# Reshaping an antibody's interface with ArdA

The target was the antirestriction protein ArdA from Gammaproteobacteria: IHYEEYFLTDYESSIDGLSSYISEYSLLDELNELASRLAMLSPDEIDLYQAAIEIGSSTSSIHDLIHLADNLDSFQQLAGVNNEYDLGYYWIEESGCYDFAQLSHISHYFDYERYGRDVCLEQGGIFHSGGYVYHTGG

The starting binder was an antibody Fv: VH: EVQLVQSGAEVKKPGSSVKVSCKASGGIFRIQVFSWVRQAPGQGLEWMGAIAPFLGITNYAQKFQGRVTITADESTSTAYMELSSLRSEDTAVYYCARSGPSEFQLIYWGQGTLVTVSS VL: NFMLTQPHSVSESPGKTVTISCTRSSGKFKKVHVQWYQQRPGSAPTTVIYEANNRPSGVPDRFSGSIDSSSNSASLTISGLKTEDEADYYCQSYDKSIYELIFGGGTKLTVL

The predicted pose of the binder on its target:
Amino acid sequence: IHYEEYFLTDYESSIDGLSSYISEYSLLDELNELASRLAMLSPDEIDLYQAAIEIGSSTSSIHDLIHLADNLDSFQQLAGVNNEYDLGYYWIEESGCYDFAQLSHISHYFDYERYGRDVCLEQGGIFHSGGYVYHTGG
Amino acid sequence: EVQLVQSGAEVKKPGSSVKVSCKASGGIFRIQVFSWVRQAPGQGLEWMGAIAPFLGITNYAQKFQGRVTITADESTSTAYMELSSLRSEDTAVYYCARSGPSEFQLIYWGQGTLVTVSS
Amino acid sequence: NFMLTQPHSVSESPGKTVTISCTRSSGKFKKVHVQWYQQRPGSAPTTVIYEANNRPSGVPDRFSGSIDSSSNSASLTISGLKTEDEADYYCQSYDKSIYELIFGGGTKLTVL
């Protein structure tokens, strides 16, 4: 019992927002499983996990948090994408998602910030310390 | 929820034109990519072209270049495909499709519009 | 320009596994350009695989996709076949030299 309490306390201080899901009525088995999953994450994966919690997708219980730790590959993190302009530029110029013949002729006049704002609204993503994060999977 | 609702079936004479509409709902229209794909009776799928409304640019399949015009109206969230100089070989079901994250994947499909070209 | 070649038809029994091939005549497949569509009679196509091996939400995990660079082919694999899987299946790729989406000729799957 003391072992499990210490383990969760260590993770509560390192993962923003985690404490709001933990209560004294949480099943001990679920808490131990969550702690086991979190111990396997690298520092970069912890950053992604925090961003995913902030997005708020599938985060209503400890069970959801365990599934989130197993499903970080359903989120994409775009390092160096820190604002709406960067996001618009990334999708149009760097992602490989668009290959229109005329695009190179208009790129100098393109409103990347406006495009990026609409993409951010569409994706429901967030800008955080590691870049832009959004949910890719359905 | 993404939905694509197309205009109704049409019967056309050879040499005329047809304009099929595709009303989109769900998501932000101007950042989407819309493709048109047709299917003649008993035949496979054939890509006709695509439009990126925010960019105001199109790609057309070479086979249809000069006969097809694809447009979009942001104010009504509607994409259009117009095919001119119709022939009997143009009898087909015409589909609009909206891309997913990239222009290459046709994730959302309209119900299709039968265009019959007969004398 | 390249063509995508699919077998005209394949058949297999319920519960078994079928693989539908899609062979590209020149150039290499790029994962992000490879899609698979299912079309039941009288219906619009639906996407069952995107970007070579990803399933859209709602597509059963018995559908899977792959690319084999040694044979320059993409494959759709359907395990645990059900009668509801009887449909036409189309692969699709992208020809960058002409900016066109290219469909394979389609494969009719019969479940006997």
């Amino acid at each position: 019992i003391h072992y499990e309490e210490y383990f969760l306390t260590d993770y509560e201080s390192s993962i923003d927002g985690l404490s709001s899901y933990i209560s004294e009525y949480s099943l001990l088995d679920e808490l131990n499983e969550l702690a086991s999953r979190l111990a396997m994450l690298s520092p970069d994966e912890i950053d992604l996990y925090q961003a995913a919690i902030e997005i708020g997708s599938s985060t209503s219980s400890i069970h959801d948090l365990i599934h989130l730790a197993d499903n970080l590959d359903s989120f994409q993190q775009l390092a160096g994408v820190n604002n709406e302009y960067d996001l618009g530029y990334y999708w149009i110029e760097e992602s490989g998602c668009y290959d229109f013949a005329q695009l190179s002729h208009i790129s100098h006049y393109f409103d990347y910030e406006r495009y990026g704002r609409d993409v951010c609204l569409e994706q429901g993503g967030i800008f955080h310390s590691g870049g832009y994060v959004y949910h890719t999977g359905g | 929820e993404v939905q694509l609702v197309q205009s109704g079936a049409e019967v056309k004479k050879p040499g005329s034109s047809v304009k099929v509409s595709c009303k989109a709902s769900g998501g932000i229209f101007r950042i989407q990519v819309f493709s048109w794909v047709r299917q003649a009776p008993g035949q496979g799928l054939e890509w006709m072209g695509a439009i990126a409304p925010f960019l105001g640019i199109t790609n057309y399949a070479q086979k249809f270049q000069g006969r097809v015009t694809i447009t979009a109206d942001e104010s009504t969230s509607t994409a259009y495909m117009e095919l001119s100089s119709l022939r009997s070989e143009d009898t087909a079901v015409y589909y609009c499709a909206r891309s997913g994250p990239s222009e290459f994947q046709l994730i959302y499909w309209g119900q299709g519009t039968l265009v019959t070209v007969s004398s | 320009n390249f063509m995508l070649t699919q077998p005209h038809s394949v058949s297999e029994s319920p519960g078994k596994t079928v693989t539908i091939s899609c062979t590209r005549s020149s150039g290499k497949f790029k994962k992000v350009h490879v899609q698979w569509y299912q079309q039941r009679p009288g219906s619009a196509p639906t996407t069952v695989i995107y970007e070579a091996n990803n399933r859209p939400s709602g597509v059963p995990d018995r559908f899977s996709g792959s690319i084999d660079s040694s044979s320059n082919s993409a494959s759709l694999t359907i395990s645990g076949l059900k009668t509801e899987d009887e449909a036409d299946y189309y692969c699709q790729s992208y020809d960058k030299s002409i900016y066109e989406l290219i469909f394979g000729g389609g494969t009719k799957l019969t479940v006997l």

Numbering runs sequentially along each chain. Antibody residues are marked VH or VL, and unmarked residues belong to ArdA.

The site had three parts. A helix carrying Arg114, Asp118 and Glu122 faced CDR-H1, a hydrophobic patch around Leu103, Ile106 and Phe110 met CDR-H2, and a loop containing Cys97, Tyr98 and Asp99 lay against CDR-H3 and CDR-L3. All structures and outcomes here were computed, and none was confirmed by experiment.

## 1. VH Ala52Phe/Ile57Tyr

VH Ala52 touched Phe100, while VH Ile57 lay against Phe100, Gln102, Leu103 and Ile106. The predicted effect of enlarging both was neither stronger nor weaker binding, so the starting antibody remained the working design.

VH Phe52 reached Ile92, Tyr98 and Tyr115, and VH Tyr57 hydrogen-bonded to Gln102. Lost contacts with Phe100 and Ile106 may have offset those gains.

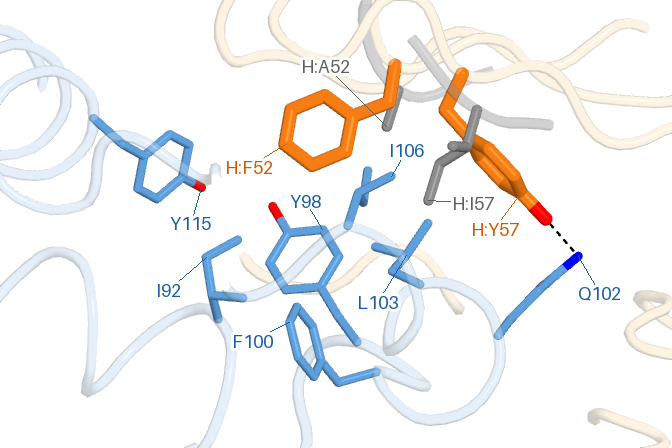
VH Ala52Phe/Ile57Tyr near Tyr98, Phe100 and Gln102, with old side chains gray, new ones orange and ArdA residues blue. Dashes in these pictures mark polar contacts in a single prediction; some don't hold up in repeat predictions, and the text doesn't count them.

## 2. VH Asn59Arg/VL Tyr94Val

VH Asn59 hydrogen-bonded to the backbone of Asp99 and Ala101, and VL Tyr94 to both the backbone and side chain of Asp99. This variant was notable for sharply impairing predicted binding, and it was dropped.

No reliable arrangement of the complex emerged. Plausibly, valine could not replace tyrosine's hydrogen bonds, or arginine was too long for its position.

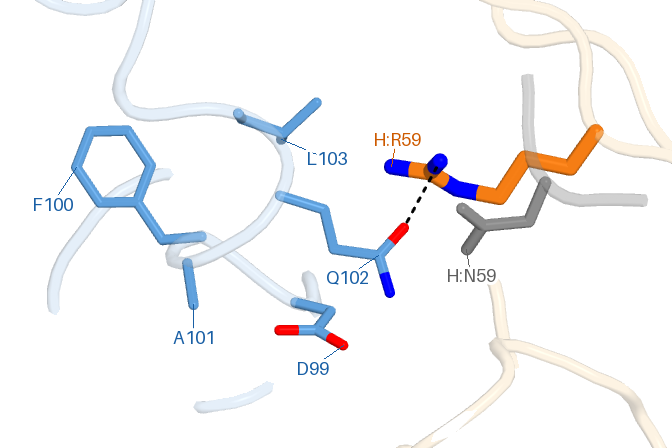
VH Asn59Arg near Asp99, Phe100 and Ala101.

## 3. VH Arg30Tyr/Phe54Val

VH Arg30 formed a salt bridge with Asp118 while sitting near the like-charged Arg114. VH Phe54 rested against Phe110, Arg114 and Tyr115. In short, these mutations pushed predicted binding downward and were discarded.

The antibody's placement was uncertain, but removing a salt bridge and shrinking an aromatic contact could each have contributed.

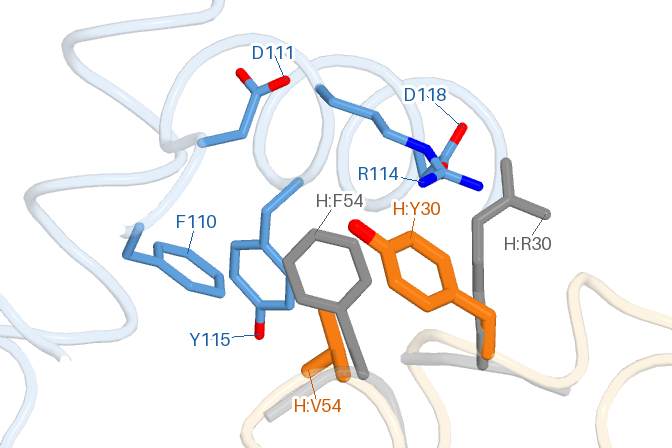
VH Arg30Tyr/Phe54Val near Phe110, Arg114, Tyr115 and Asp118.

## 4. VH Arg30Gln/Leu55Ile

VH Arg30 paired with Asp118, and VH Leu55 touched Leu103, Ile106 and Phe110. Owing to their replacement, the modelled complex weakened, and the working design stood.

VH Gln30 offered Asp118 only a neutral hydrogen bond, while VH Ile55 touched just Phe110. Isoleucine branches closer to the backbone than leucine, which may have limited its reach across the patch.

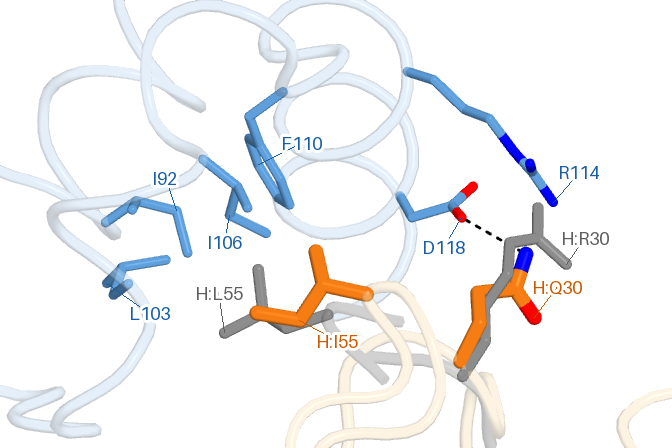
VH Arg30Gln/Leu55Ile near Leu103, Phe110 and Asp118.

## 5. VH Gln32Tyr/VL Lys96Ser

VH Gln32 hydrogen-bonded to Glu122, and VL Lys96 formed a salt bridge with Asp99. The outcome was a predicted gain in binding, and both mutations entered the working design.

VH Tyr32 kept the hydrogen bond and added packing against Glu122, whereas VL Ser96 only grazed Asp99. VH Phe54 also traded Arg114 for Ile92 and Tyr98. The extra packing apparently outweighed the lost salt bridge, though neither mutation was tested alone.

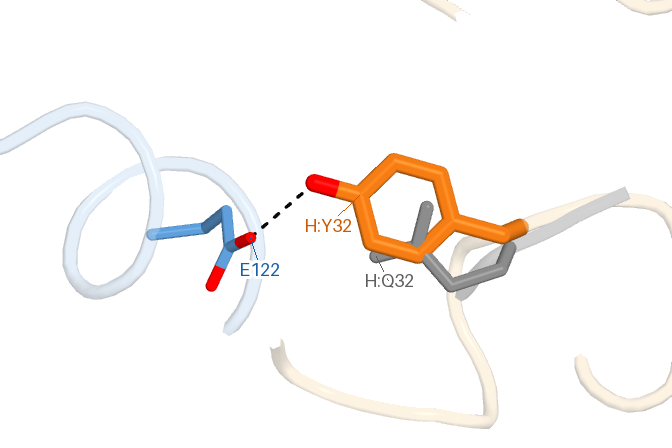
VH Gln32Tyr beside Glu122.

## 6. VH Leu55Phe/VL Val32Leu

VH Leu55 now touched Phe100, Leu103, Ile106 and Phe110, while VL Val32 had no consistent partner. The antibody bearing both mutations was predicted to engage ArdA far more tightly than the working design, and replaced it.

VH Phe55 lay among Ile92, Tyr98, Leu103 and Phe110, and VL Leu32 reached Gly96. VH Phe54 left Ile92, Tyr98 and Phe110 for Asp111, while VH Ile31 gained backbone hydrogen bonds to Tyr98 and Tyr115. The larger hydrophobic side chains probably filled the interface more completely.

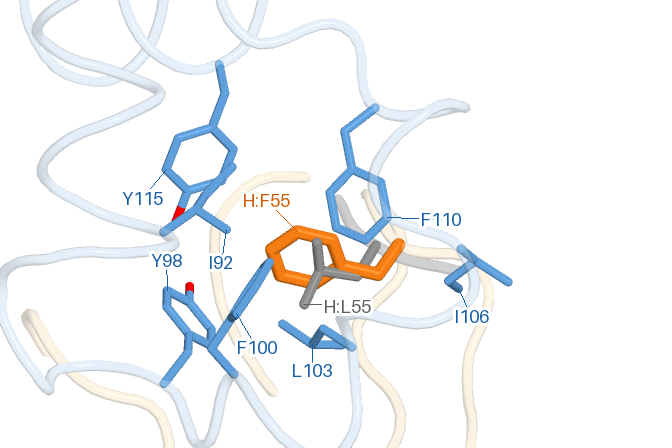
VH Leu55Phe among Ile92, Tyr98, Leu103 and Phe110.

## 7. VH Ser102Arg/VL Tyr99Arg

VH Ser102 touched Cys97, and VL Tyr99 rested on Asp99 and Gln102. The expected effect of the two arginines was weaker binding, so neither was kept.

VH Arg102 hydrogen-bonded to the backbone of Ser95 and Gly96, but VL Arg99 lost Asp99 despite their opposite charges. Contacts elsewhere with Trp91, Gly96 and Gln102 also disappeared, suggesting that the long side chains disturbed their neighbors.

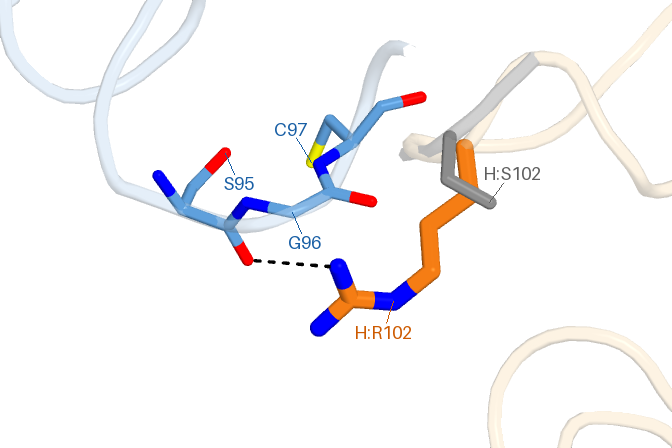
VH Ser102Arg beside Ser95, Gly96 and Cys97.

## 8. VH Ala52Lys/Pro101Leu

VH Ala52 no longer had a regular contact, and VH Pro101 made only a backbone hydrogen bond to Trp91. This pair deserved a look because it improved predicted binding, and it was carried forward.

VH Lys52 hydrogen-bonded to Gln102. VH Leu101 retained the backbone bond and settled against Trp91, Val119 and Gln123, probably covering surface beyond proline's reach. Either mutation, or both, could have supplied the gain.

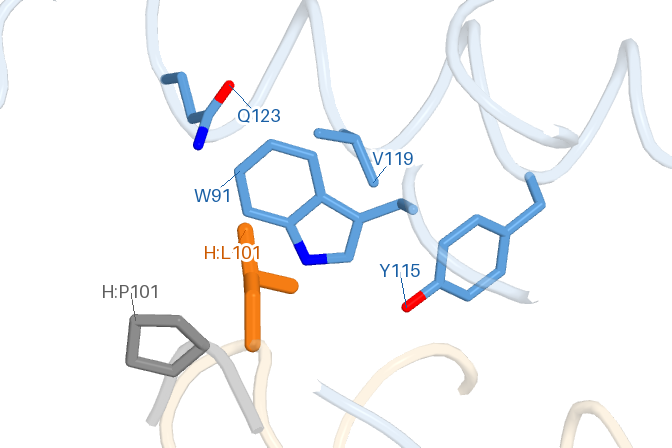
VH Pro101Leu near Trp91, Val119 and Gln123.

## 9. VH Ile28Arg/Arg30Glu

VH Ile28 lay along Asp118, Leu121 and Glu122, while VH Arg30 still paired with Asp118 beside Arg114. Basically, the mutations left predicted binding about where it was, and they were not adopted.

VH Arg28 took over the Asp118 salt bridge, and VH Glu30 formed another with Arg114. Better charge matching may have been offset by lost contacts with Glu122 and between VH Ile31 and Tyr98.

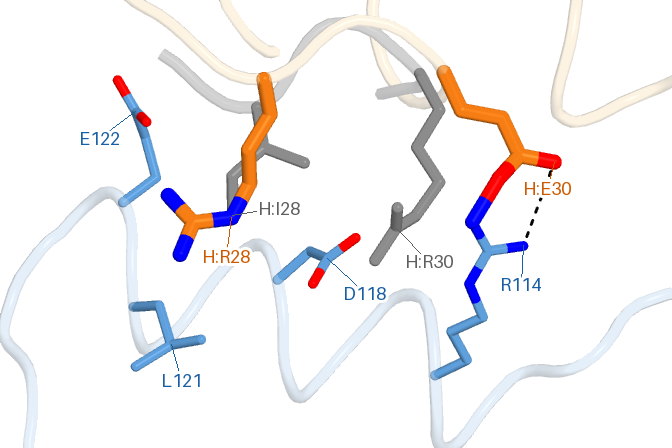
VH Ile28Arg/Arg30Glu near Arg114, Asp118 and Glu122.

## 10. VH Phe104Pro/VL Tyr99Ser

VH Phe104 covered Cys97, Tyr98 and Asp99, and VL Tyr99 touched Asp99 and Gln102. With both replaced, the modelled complex weakened greatly, and the variant was set aside.

VH Pro104 scarcely reached Cys97, and VL Ser99 made only a hydrogen bond to Gln102. Stripping two aromatic rings from the same ArdA loop was the likely cause.

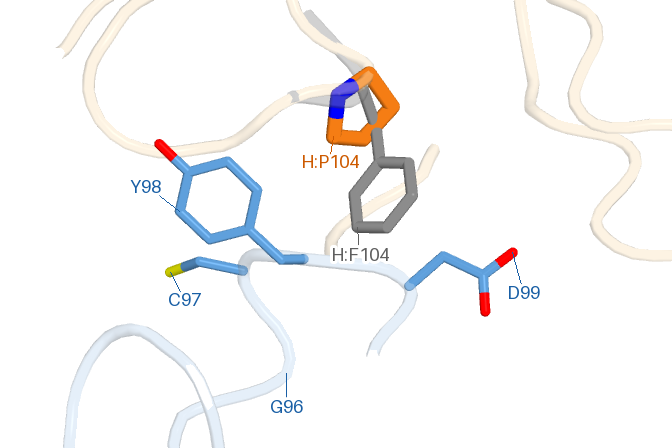
VH Phe104Pro beside Cys97, Tyr98 and Asp99.

## 11. VH Ile31Asn/Phe54Met

VH Ile31 touched Tyr115 and Asp118 and made a backbone hydrogen bond to Tyr98. VH Phe54 lay against Asp111, Arg114 and Tyr115. The result was a large loss of predicted binding, so the working design stayed.

The antibody shifted, with VH Asn31 bonding to the backbone of Phe75 and VH Met54 touching Thr136, both outside the original site. Hydrophobic packing around Tyr115 had probably helped hold it in place.

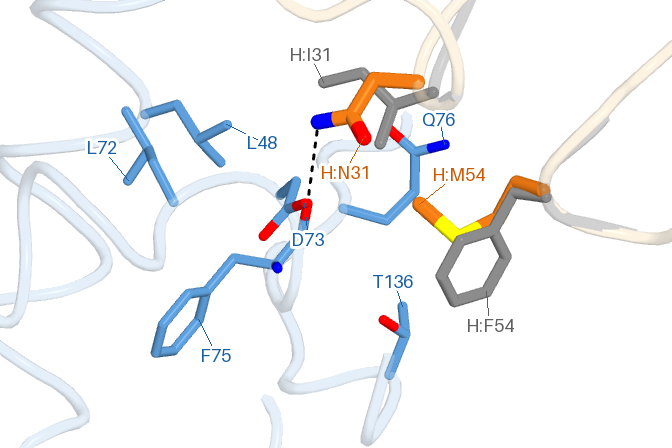
VH Ile31Asn/Phe54Met near Phe75 and Thr136, with the old binder overlaid on the new pose.

## 12. VH Tyr32His/Lys52Tyr

VH Tyr32 packed against and hydrogen-bonded to Glu122, while VH Lys52 bonded to Gln102. The antibody carrying these mutations was predicted to hold ArdA about as tightly as the working design, which was retained.

Both new residues reproduced those contacts, with some reshuffling elsewhere. These positions seemed to accept different side chains able to do the same job.

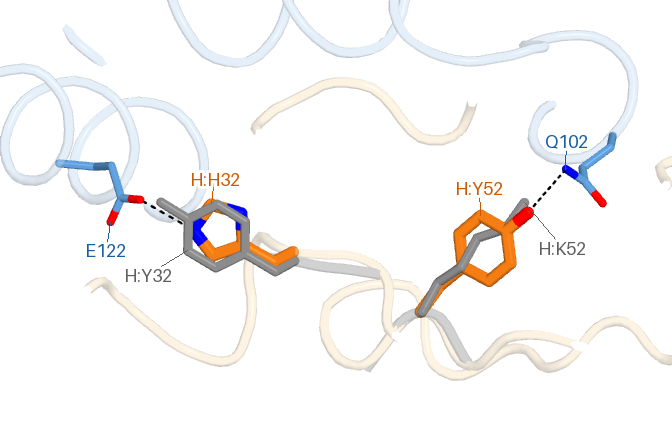
VH Tyr32His/Lys52Tyr near Glu122 and Gln102.

## 13. VH Glu103Met/Phe104Pro

VH Glu103 paired backbone to backbone with Cys97, touched Tyr98 and hydrogen-bonded to the backbone of Asp99. VH Phe104 covered the same residues. Put simply, replacing both drove predicted binding steeply downward, and neither mutation was kept.

VH Met103 retained only Tyr98, and VH Pro104 hardly met Cys97. Methionine lacks glutamate's carboxylate, and proline may have distorted CDR-H3. Both variants containing this proline fared badly, although it was never tested alone.

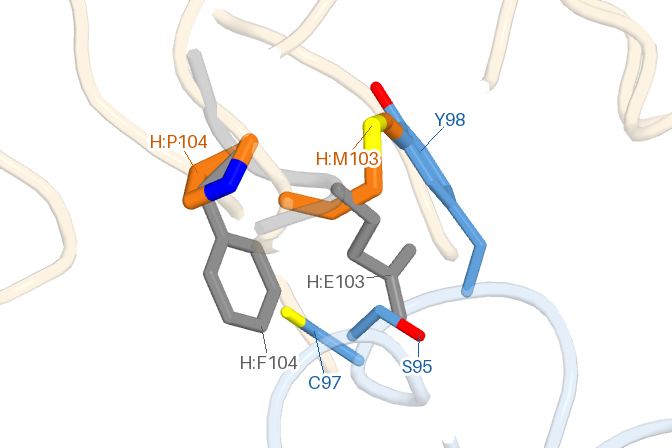
VH Glu103Met/Phe104Pro near Cys97 and Tyr98, with the old binder overlaid on the new pose.

## 14. VH Phe55Tyr/VL Tyr99His

VH Phe55 sat among Ile92, Tyr98, Leu103 and Phe110, and VL Tyr99 rested on Asp99 and Gln102. The predicted effect was weaker binding, so the variant was dropped.

VH Tyr55 kept the same neighbors, and VL His99 hydrogen-bonded to Asp99, so the direct contacts explained little. A hydroxyl may have been costly in the hydrophobic patch, and hydrogen bonds elsewhere to Trp91, Tyr98 and Gln102 were lost.

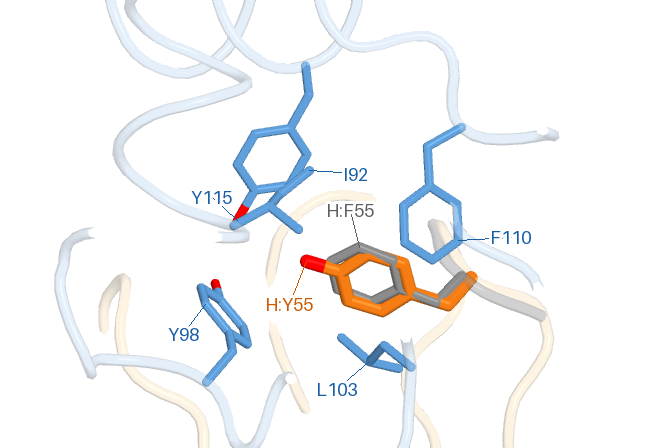
VH Phe55Tyr among Ile92, Tyr98, Leu103 and Phe110.

## What ArdA wants from a binder

The best design was variant 8, which combined VH Gln32Tyr/Ala52Lys/Leu55Phe/Pro101Leu with VL Val32Leu/Lys96Ser. Its interface was modelled with confidence, and its predicted binding was far better than the starting antibody's.

Its sequence was: VH: EVQLVQSGAEVKKPGSSVKVSCKASGGIFRIYVFSWVRQAPGQGLEWMGAIKPFFGITNYAQKFQGRVTITADESTSTAYMELSSLRSEDTAVYYCARSGLSEFQLIYWGQGTLVTVSS VL: NFMLTQPHSVSESPGKTVTISCTRSSGKFKKLHVQWYQQRPGSAPTTVIYEANNRPSGVPDRFSGSIDSSSNSASLTISGLKTEDEADYYCQSYDSSIYELIFGGGTKLTVL

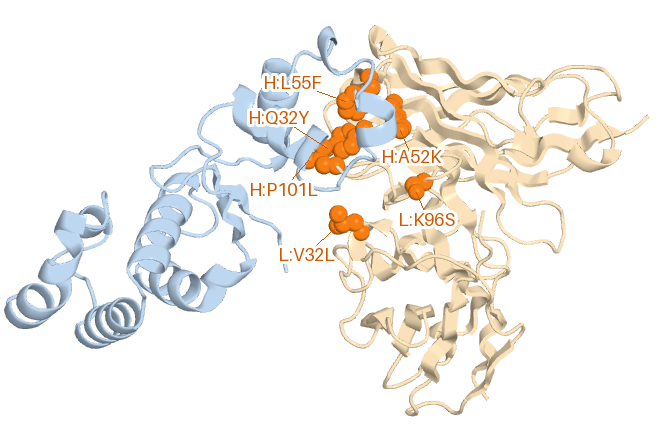
The final complex, with ArdA pale blue, the antibody pale orange and side chains changed from the start as orange spheres.

The predictions favored broad hydrophobic coverage: phenylalanine at VH 55 in the patch around Leu103, leucine at VH 101 against Trp91, and VH Ile31 and VH Phe54 around Tyr115. Along the loop from Gly96 to Asp99, they favored leucine at VL 32, aromatic rings at VH 104, VL 94 and VL 99, and the hydrogen bonds of VH Glu103. Nearby, VH Asn59 supplied a polar partner for Gln102.

Some positions looked more flexible. Glu122 accepted tyrosine or histidine at VH 32, Gln102 accepted lysine or tyrosine at VH 52, and Asp118 paired with arginine from either VH 28 or VH 30.

The predictions disfavored variants that shrank the aromatic contacts, placed proline at VH 104, added polarity at VH 31 or VH 55, or introduced arginines around the Asp99 loop. Because mutations always came in pairs, each single-position preference remains an inference.